Antibody mutations against an HTH hxlR-type domain-containing protein

The binder covers a surface where the target's helices meet a stretch of strand and loop. Serine, asparagine and lysine side chains lie along the helical part, bordered by tyrosines, prolines and an arginine. The target is an HTH hxlR-type domain-containing protein, and the binder is an antibody Fv. All structures and binding effects here are computed, not measured, and may be mistaken.

Target sequence: MKNLYNLPCSIAQALNIIGDKWTLLIIRQLMLGYDTYSSIQERLEGIPSNLLSNRLKALEQDGLITAKLYQSHPPRYRYLLTESGRDLSDVFNSIILWGEKNLQKCHKKLTHSDCGHKIELTYYCPKCNKTINREDIVVTDSKHD

Starting design: VH: QVQLQESGPGLVKPSETLSLTCTVSGFSVSSYDLHWVRQAPGKGLEWLGVIFYFGNTEYNTPFTSRLTISVDTSKNQFSLKLSSVTAADTAVYYCARRDDDGFDHWGQGTLVTVSS VL: EIVLTQSPDFQSVTPKEKVTITCRASQSVDNELHWYQQKPDQSPKLLIKHASTLVSGIPSRFSGSGSGTDFTLTINSLEAEDAATYYCQQGLESPSTFGQGTKLEIK

In silico complex, binder last:
């Protein structure tokens, strides 16, 4: 791993896993069904071989993917997203929504499959059983000793 | 503990094939990218090639036509074959393991002399 | 291919002095630059990984700095056992490459 943040906050810890140039792009290829080293490398033009190798091992160590051996000599793997890895879909969806609003060169949109209309991000409080405004959200510290 | 050990003939005749085996312990050859590096007497380190844990190989440009790196998972070994050797291939040959941390473990090296 | 050029090729130094060895890459290697020590008749030993991270068990007098194309290995108070040849190595792109080496000797 390159430089790691030594900060306790959730954002810094998440960036230690996904914050480099390539990791989210690798995960995106897996979401699209490109699940072998060679297929991922073809999709990610310019990714160095050692870096892709290292990132796949790190993603497995961090519990975001598993490697499934499909040939033993020489060894060959398919990579599968875990539930934790698939949960990053919400991060990708938020990036798409932000890019759609703030960038001029965004070609992706999030739409509802039933009606085809654009969707938007909302915040829901399950205890209050209601949608809340962004202004009503506060980040609190985790209290551990 | 993690260990790597090179083995093979110390003397090879010109035009023949140099063949070395690296036997590893403390880890599986199927879990790491595995490299060969050599050093001619009195010279610097020269990277030869890698076999990645997923079976692909890459070789340094001068060696692409002569070098084969392979792995035997059942013996926990990987090997090097260098064909058509000349005196310029006389060197200490090292096997090494790479993770995200560079070459963190090396064999002790084996001298191979190419001589009639 | 990324060429790594070390400076100096050779340095004779007095014990307790600070020693600086540089490594310049022909193109950016980000922080994928590693430093090795090789004593006579021994295999190389990883000292510094990712430009600046000291490997566990390596004395704290060793440090590394830099990113991109310009990197430095520093020995802050040279000891007699530090007489060796030092190599930088980039692990970013294939083929992996080493600097030509810097030999340190004790006066």

Binder residues carry H: for the heavy chain or L: for the light chain, while target residues have no prefix. Numbering runs sequentially along each chain, not by an antibody scheme. Each mutant is made from, and compared with, the best design so far, called the parent.

Problem 1. In CDR-L3, L:Leu92 lightly brushes Pro48, Asn50 and Leu51. What does L:Leu92Lys do? Solution. L:Leu92Lys gives a large predicted loss. No reliable bound arrangement emerges, so the lysine's contacts are unknown. A charge may be costly beside the nonpolar Pro48 and Leu51, even where the original contact is light. The leucine stays.

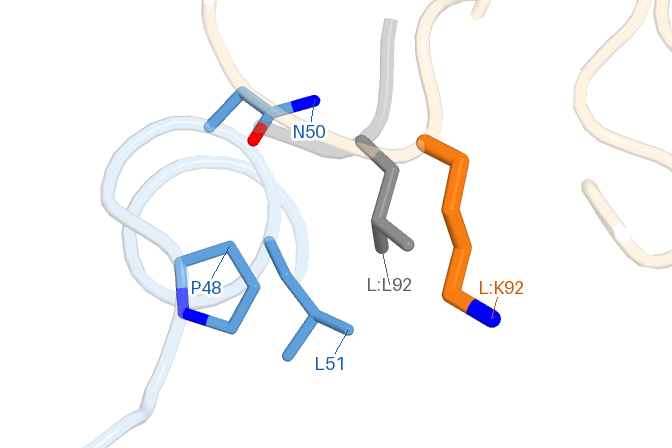
L:Leu92Lys is shown with the old side chain in gray, the new one in orange, and target residues Pro48, Asn50 and Leu51 in blue. Dashes in these pictures mark polar contacts in a single prediction; the discussion ignores those that don't recur across predictions.

Problem 2. H:Asp101 in CDR-H3 has no steady contact with the target. How does H:Asp101Gly fare? Solution. H:Asp101Gly comes out ahead in the prediction and becomes the parent. Glycine makes no steady contact either, but neighbouring H:Asp100 gains a backbone hydrogen bond to Asn54 while ceasing to pack against it. The salt bridge from H:Asp33 to Lys57 and the hydrogen bond from L:Asn31 to Asn3 disappear. These exchanges do not clearly explain the gain, though a more flexible loop may settle better.

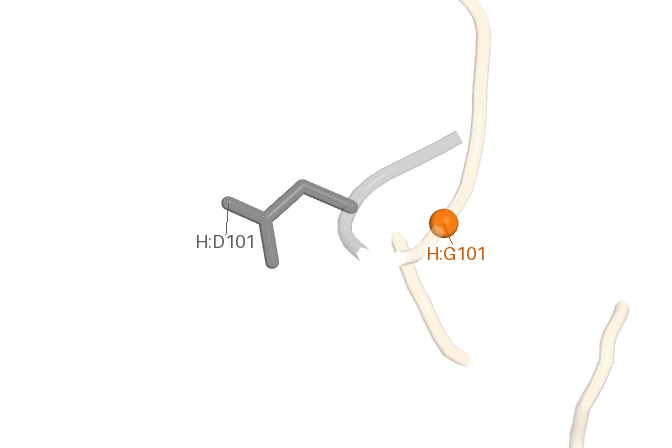
H:Asp101Gly is shown with no target residue near enough to draw.

Problem 3. H:Gly55 in CDR-H2 forms a backbone-to-backbone hydrogen bond with Pro75. What follows from H:Gly55Lys? Solution. H:Gly55Lys falls far behind in the prediction and is dropped. The binder can no longer be placed with confidence. Glycine allows close approaches and backbone angles that other residues resist, and this loop may need one or both.

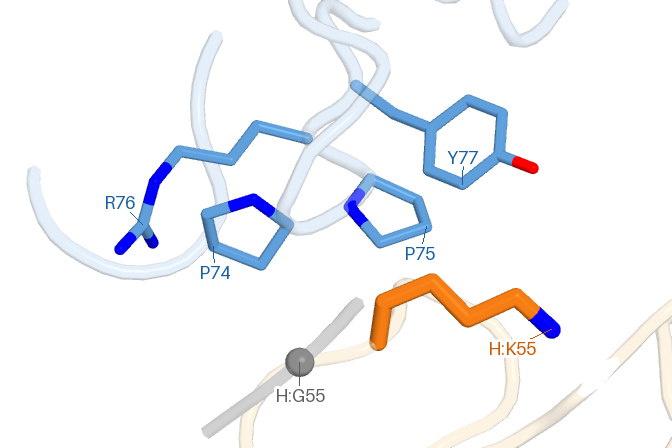
H:Gly55Lys is shown with Pro74, Pro75, Arg76 and Tyr77.

Problem 4. L:Ser94 in CDR-L3 makes no lasting target contact. What is the effect of L:Ser94Asn? Solution. L:Ser94Asn brings a predicted gain and is carried forward. The asparagine hydrogen-bonds to Asn50, and the salt bridge from H:Asp33 to Lys57 returns. The longer amide side chain probably spans a gap that serine's hydroxyl cannot.

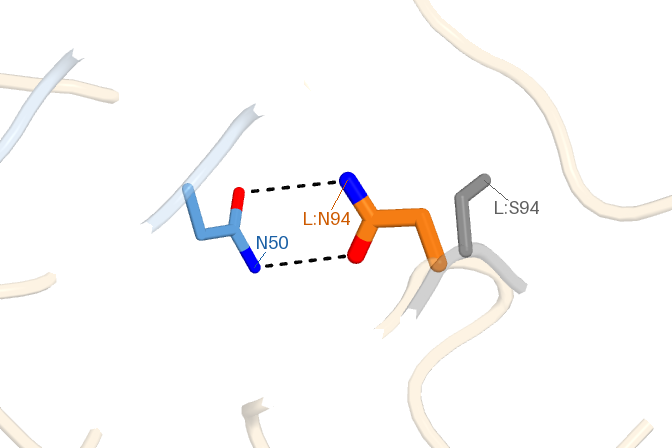
L:Ser94Asn is shown beside Asn50.

Problem 5. H:Tyr53 in CDR-H2 rests against Lys57 and Tyr77 and hydrogen-bonds to Tyr79. How does H:Tyr53Trp compare? Solution. H:Tyr53Trp comes out behind in the prediction, so tyrosine stays. Tryptophan lies against Leu56, Lys57 and Tyr79 and hydrogen-bonds to Ser53, including its backbone, but gives up the Tyr77 packing and Tyr79 hydrogen bond. Elsewhere, Lys57 gains a bond to the H:Ser31 backbone and is no longer near the positive H:Arg98, while the H:Asp33 salt bridge and the bond from H:Gly55 to Pro75 break. The bulkier ring seems to disturb more than its new contacts repay.

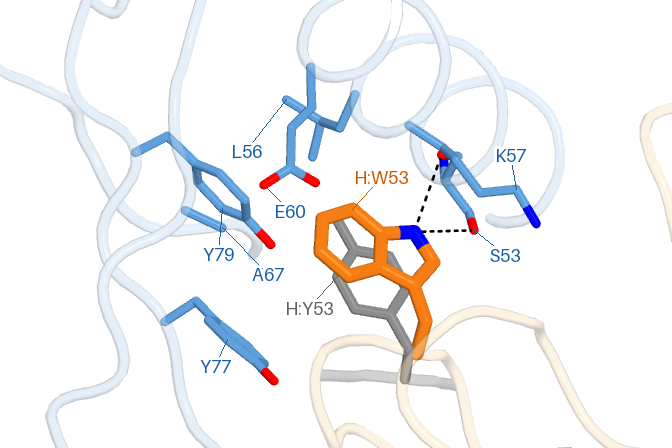
H:Tyr53Trp is shown among target residues including Ser53, Leu56, Lys57, Tyr77 and Tyr79.

Problem 6. H:Asp33 in CDR-H1 hydrogen-bonds to Ser53 as well as pairing with Lys57. What happens with H:Asp33His? Solution. The predicted loss for H:Asp33His is large, and the parent stands. No dependable complex is modelled. Histidine is bulkier and has no negative charge, so it probably fits poorly and leaves Lys57 without its counter-charge.

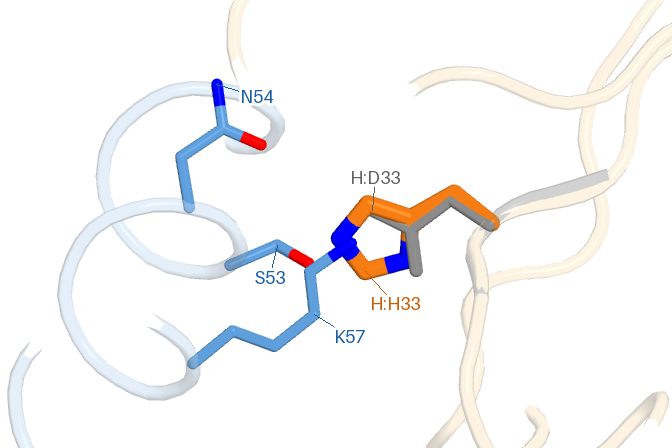
H:Asp33His, overlaid on the parent's pose, is shown with Ser53, Asn54 and Lys57.

Problem 7. The backbone of H:Ser30 in CDR-H1 hydrogen-bonds to Tyr77. Where does H:Ser30Lys land? Solution. H:Ser30Lys comes out about level in the prediction and is not adopted. The hydrogen bond gives way to a glancing contact with Tyr77, which suggests that this bond contributes little.

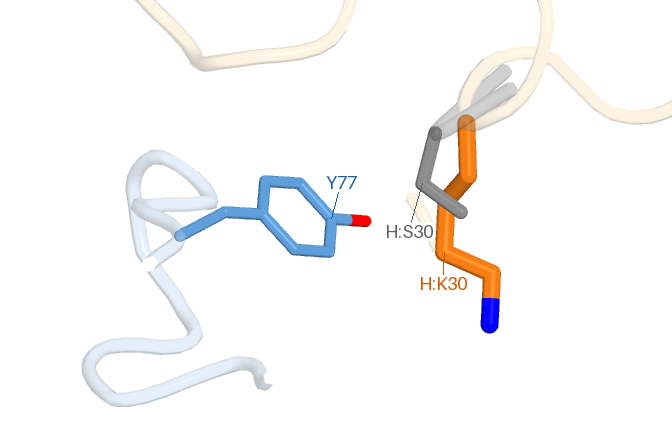
H:Ser30Lys is shown beside Tyr77.

Problem 8. L:Asn94 in CDR-L3 now bonds to Asn50. What does L:Asn94Thr do? Solution. L:Asn94Thr is a predicted loss, and asparagine is kept. Threonine only grazes Ser49 and Asn50. H:Asn56 picks up a hydrogen bond to Ser38, while Lys57 parts from both H:Asp33 and the like-charged H:Arg98. As with serine, a short hydroxyl side chain appears unable to hold the bond to Asn50.

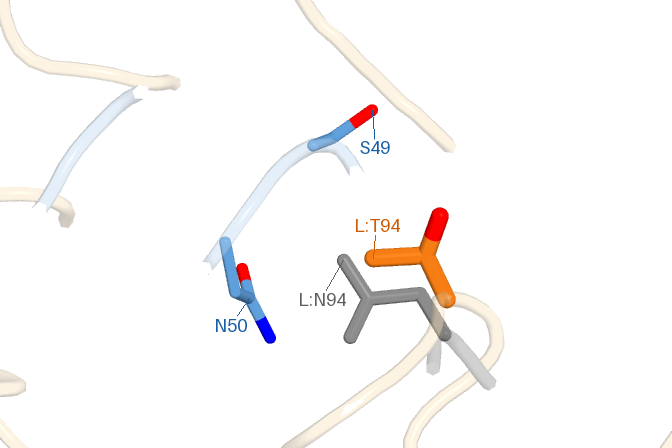
L:Asn94Thr is shown with Ser49 and Asn50.

Problem 9. H:Tyr53Phe removes only the hydroxyl from this CDR-H2 ring. What is the result? Solution. H:Tyr53Phe trails the parent in the prediction and is set aside. Phenylalanine sits against Ser53 and Lys57, but cannot hydrogen-bond to Tyr79 and no longer packs against Tyr77. The hydroxyl likely both supplies a bond and positions the ring.

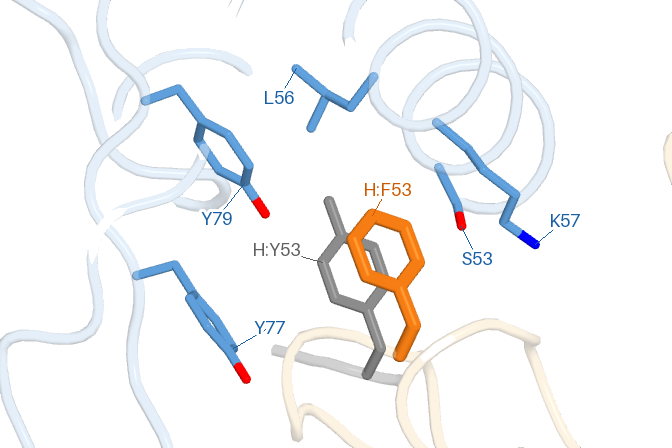
H:Tyr53Phe is shown with Ser53, Leu56, Lys57, Tyr77 and Tyr79.

Problem 10. H:Asp100 in CDR-H3 bonds to Asn54 through its backbone. How does H:Asp100Thr fare? Solution. H:Asp100Thr ends far behind in the prediction, so aspartate remains. The binder shifts, bringing the threonine against Lys68 and Tyr70. Lys57 separates from H:Asp33 and H:Arg98, and L:Leu92 loses its packing against Pro48. Even a backbone contact can depend on its side chain: losing the charge or adding a branch may reshape the loop.

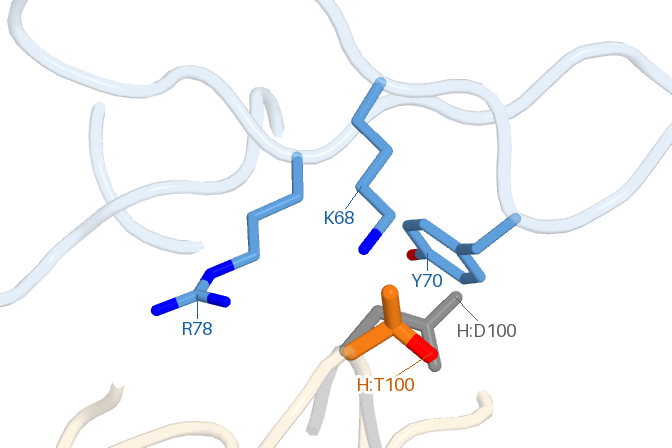
H:Asp100Thr is shown with Lys68, Tyr70 and Arg78, the parent overlaid on the mutant's pose.

Problem 11. L:Thr53 in CDR-L2 has no steady partner on the target. What comes of L:Thr53Val? Solution. L:Thr53Val leaves the prediction essentially unchanged, and the parent is retained. Valine finds no partner either, so exchanging a hydroxyl for a methyl here apparently matters little.

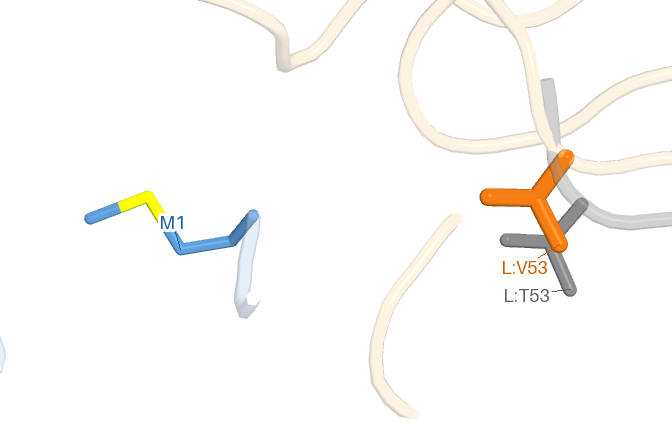
L:Thr53Val is shown with Met1.

Problem 12. H:Tyr53His puts a smaller, polar ring into CDR-H2. How does it compare? Solution. H:Tyr53His yields a predicted loss and is not kept. Histidine hydrogen-bonds to Ser53 and lies against Ser53 and Lys57, and framework residue H:Val71 gains contact with Pro75. However, the ring's contacts with Tyr77 and Tyr79 go, as does the H:Asp33 salt bridge. Histidine is probably too short to stand in for tyrosine.

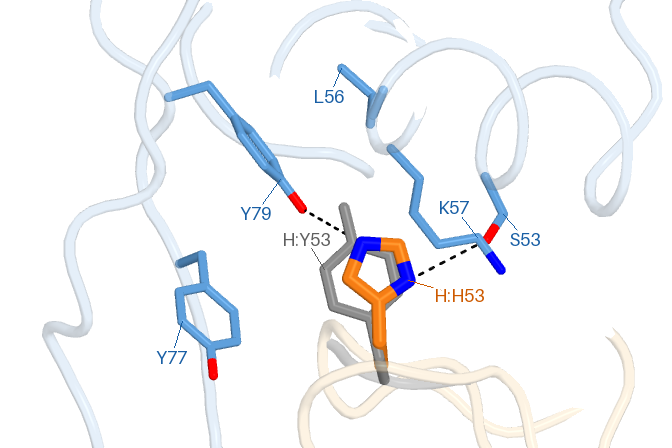
H:Tyr53His is shown with Ser53, Leu56, Lys57, Tyr77 and Tyr79.

Problem 13. H:Phe54 in CDR-H2 presses against Tyr37 and Ser53, and its backbone bonds to Arg76. What does H:Phe54Glu do? Solution. The prediction puts H:Phe54Glu behind, and phenylalanine stays. Glutamate forms a salt bridge with Arg76, but the binder sits differently and the ring's packing is gone. One charge pair seems a poor exchange for that nonpolar contact.

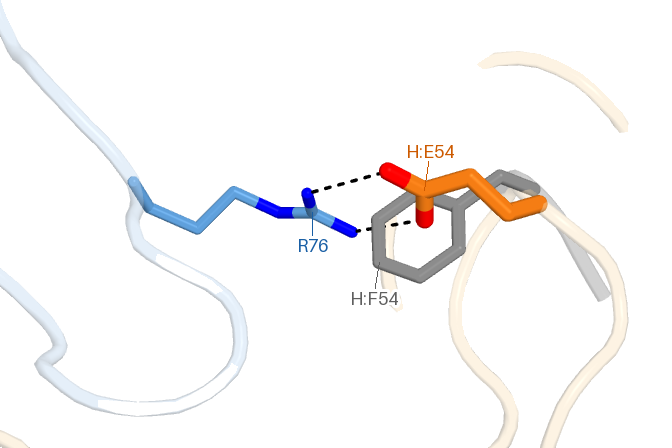
H:Phe54Glu is shown with Arg76, the parent overlaid on the mutant's pose.

Problem 14. H:Phe52 in CDR-H2 lies across Ser49, Asn50 and Ser53. What is the effect of H:Phe52Val? Solution. A large predicted loss rules out H:Phe52Val. The mutant has no convincing placement on the target. Valine is also hydrophobic, but presumably cannot cover this stretch of helix as a broad, flat ring does.

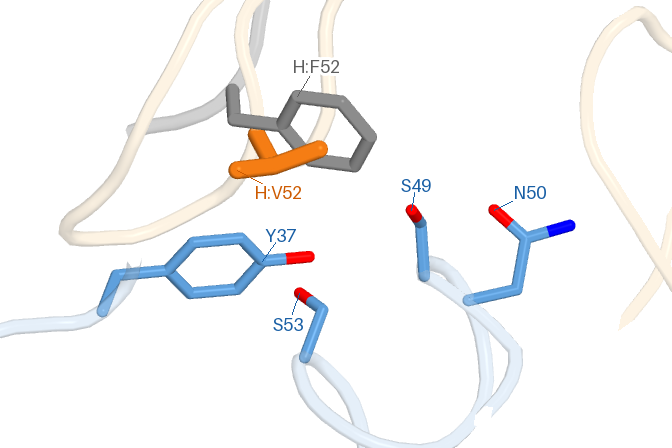
H:Phe52Val is shown with Tyr37, Ser49, Asn50 and Ser53.

Problem 15. H:Tyr53Lys swaps the CDR-H2 tyrosine for a flexible, positive side chain. What happens? Solution. H:Tyr53Lys lands far behind in the prediction and is discarded. There is no trustworthy complex to inspect. It fares worse than the three ring substitutions, plausibly because it both removes aromatic packing and brings a like charge toward Lys57.

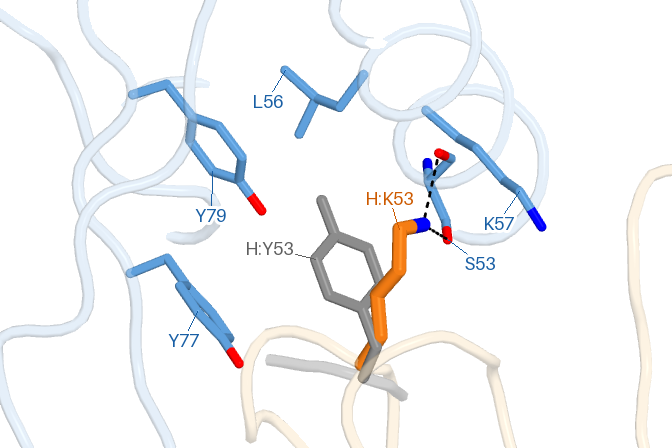
H:Tyr53Lys is shown with Ser53, Leu56, Lys57, Tyr77 and Tyr79.

Problem 16. H:Phe54Trp enlarges the CDR-H2 ring that meets Tyr37 and Ser53. Where does it land? Solution. H:Phe54Trp causes a large predicted loss, leaving the parent in place. Its binding arrangement is too uncertain to assign contacts, but the indole may be too big for the space. Taken with the glutamate mutant, this suggests that both size and nonpolar character matter here.

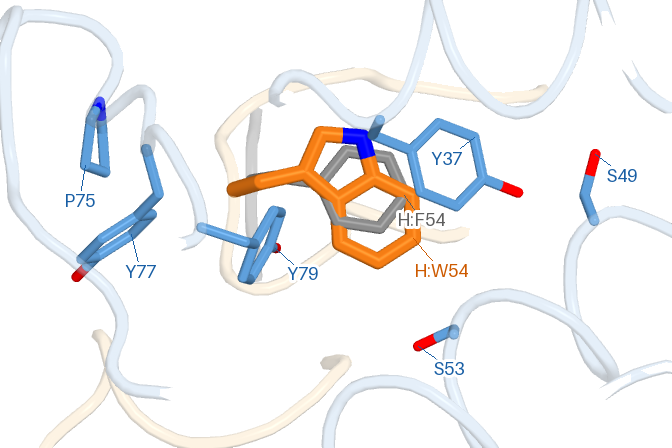
H:Phe54Trp is shown among target residues including Tyr37, Ser53, Pro75 and Tyr77.

Problem 17. H:Asn56 in CDR-H2 hydrogen-bonds to Arg76. How does H:Asn56His fare? Solution. H:Asn56His moves ahead in the prediction and is carried forward. Histidine keeps a hydrogen bond to Arg76, adds one to Ser38, and rests against Tyr37 and Arg76. Its ring appears to preserve asparagine's polar role while offering a flat face for packing.

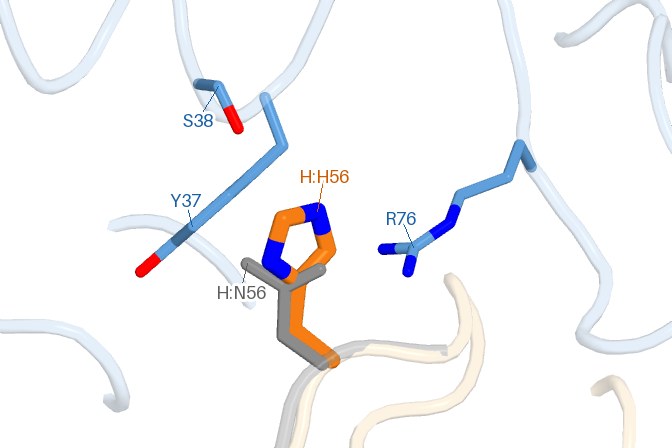
H:Asn56His is shown with Tyr37, Ser38 and Arg76.

The best design overall is H:Asp101Gly + L:Ser94Asn + H:Asn56His. It comes out far ahead of the start in the prediction, and its interface is modelled with moderate confidence.

Final design: VH: QVQLQESGPGLVKPSETLSLTCTVSGFSVSSYDLHWVRQAPGKGLEWLGVIFYFGHTEYNTPFTSRLTISVDTSKNQFSLKLSSVTAADTAVYYCARRDDGGFDHWGQGTLVTVSS VL: EIVLTQSPDFQSVTPKEKVTITCRASQSVDNELHWYQQKPDQSPKLLIKHASTLVSGIPSRFSGSGSGTDFTLTINSLEAEDAATYYCQQGLENPSTFGQGTKLEIK

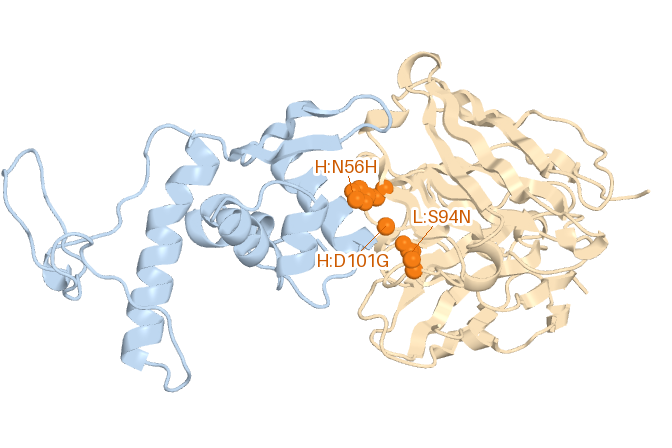
The final complex is shown with the target in pale blue, the binder in pale orange, and side chains that differ from the start as orange spheres.

Against this target, the predictions favor a closely fitted CDR-H2. H:Phe52 covers the helix around Asn50, H:Tyr53 packs against Lys57 and Tyr77 and bonds to Tyr79, and H:Phe54 fits among Tyr37, Ser53 and Tyr77. H:Gly55 brings its backbone up to Pro75, and H:His56 combines packing with hydrogen bonds around Ser38 and Arg76.

Around that loop, they favor an acid at H:Asp33 facing Lys57, aspartate followed by glycine at H:Asp100 and H:Gly101, nonpolar L:Leu92 against Pro48, and an amide that reaches Asn50 at L:Asn94. H:Glu58, H:Arg98 and L:Gly91 add modelled hydrogen bonds, though no mutant tests them, while H:Ser30 and L:Thr53 each tolerate the one mutation tried. The predictions argue against lysine in place of H:Tyr53, H:Gly55 or L:Leu92, against giving up H:Asp33 or H:Asp100, and against resizing the three consecutive aromatic rings of CDR-H2, even when the replacement makes new contacts.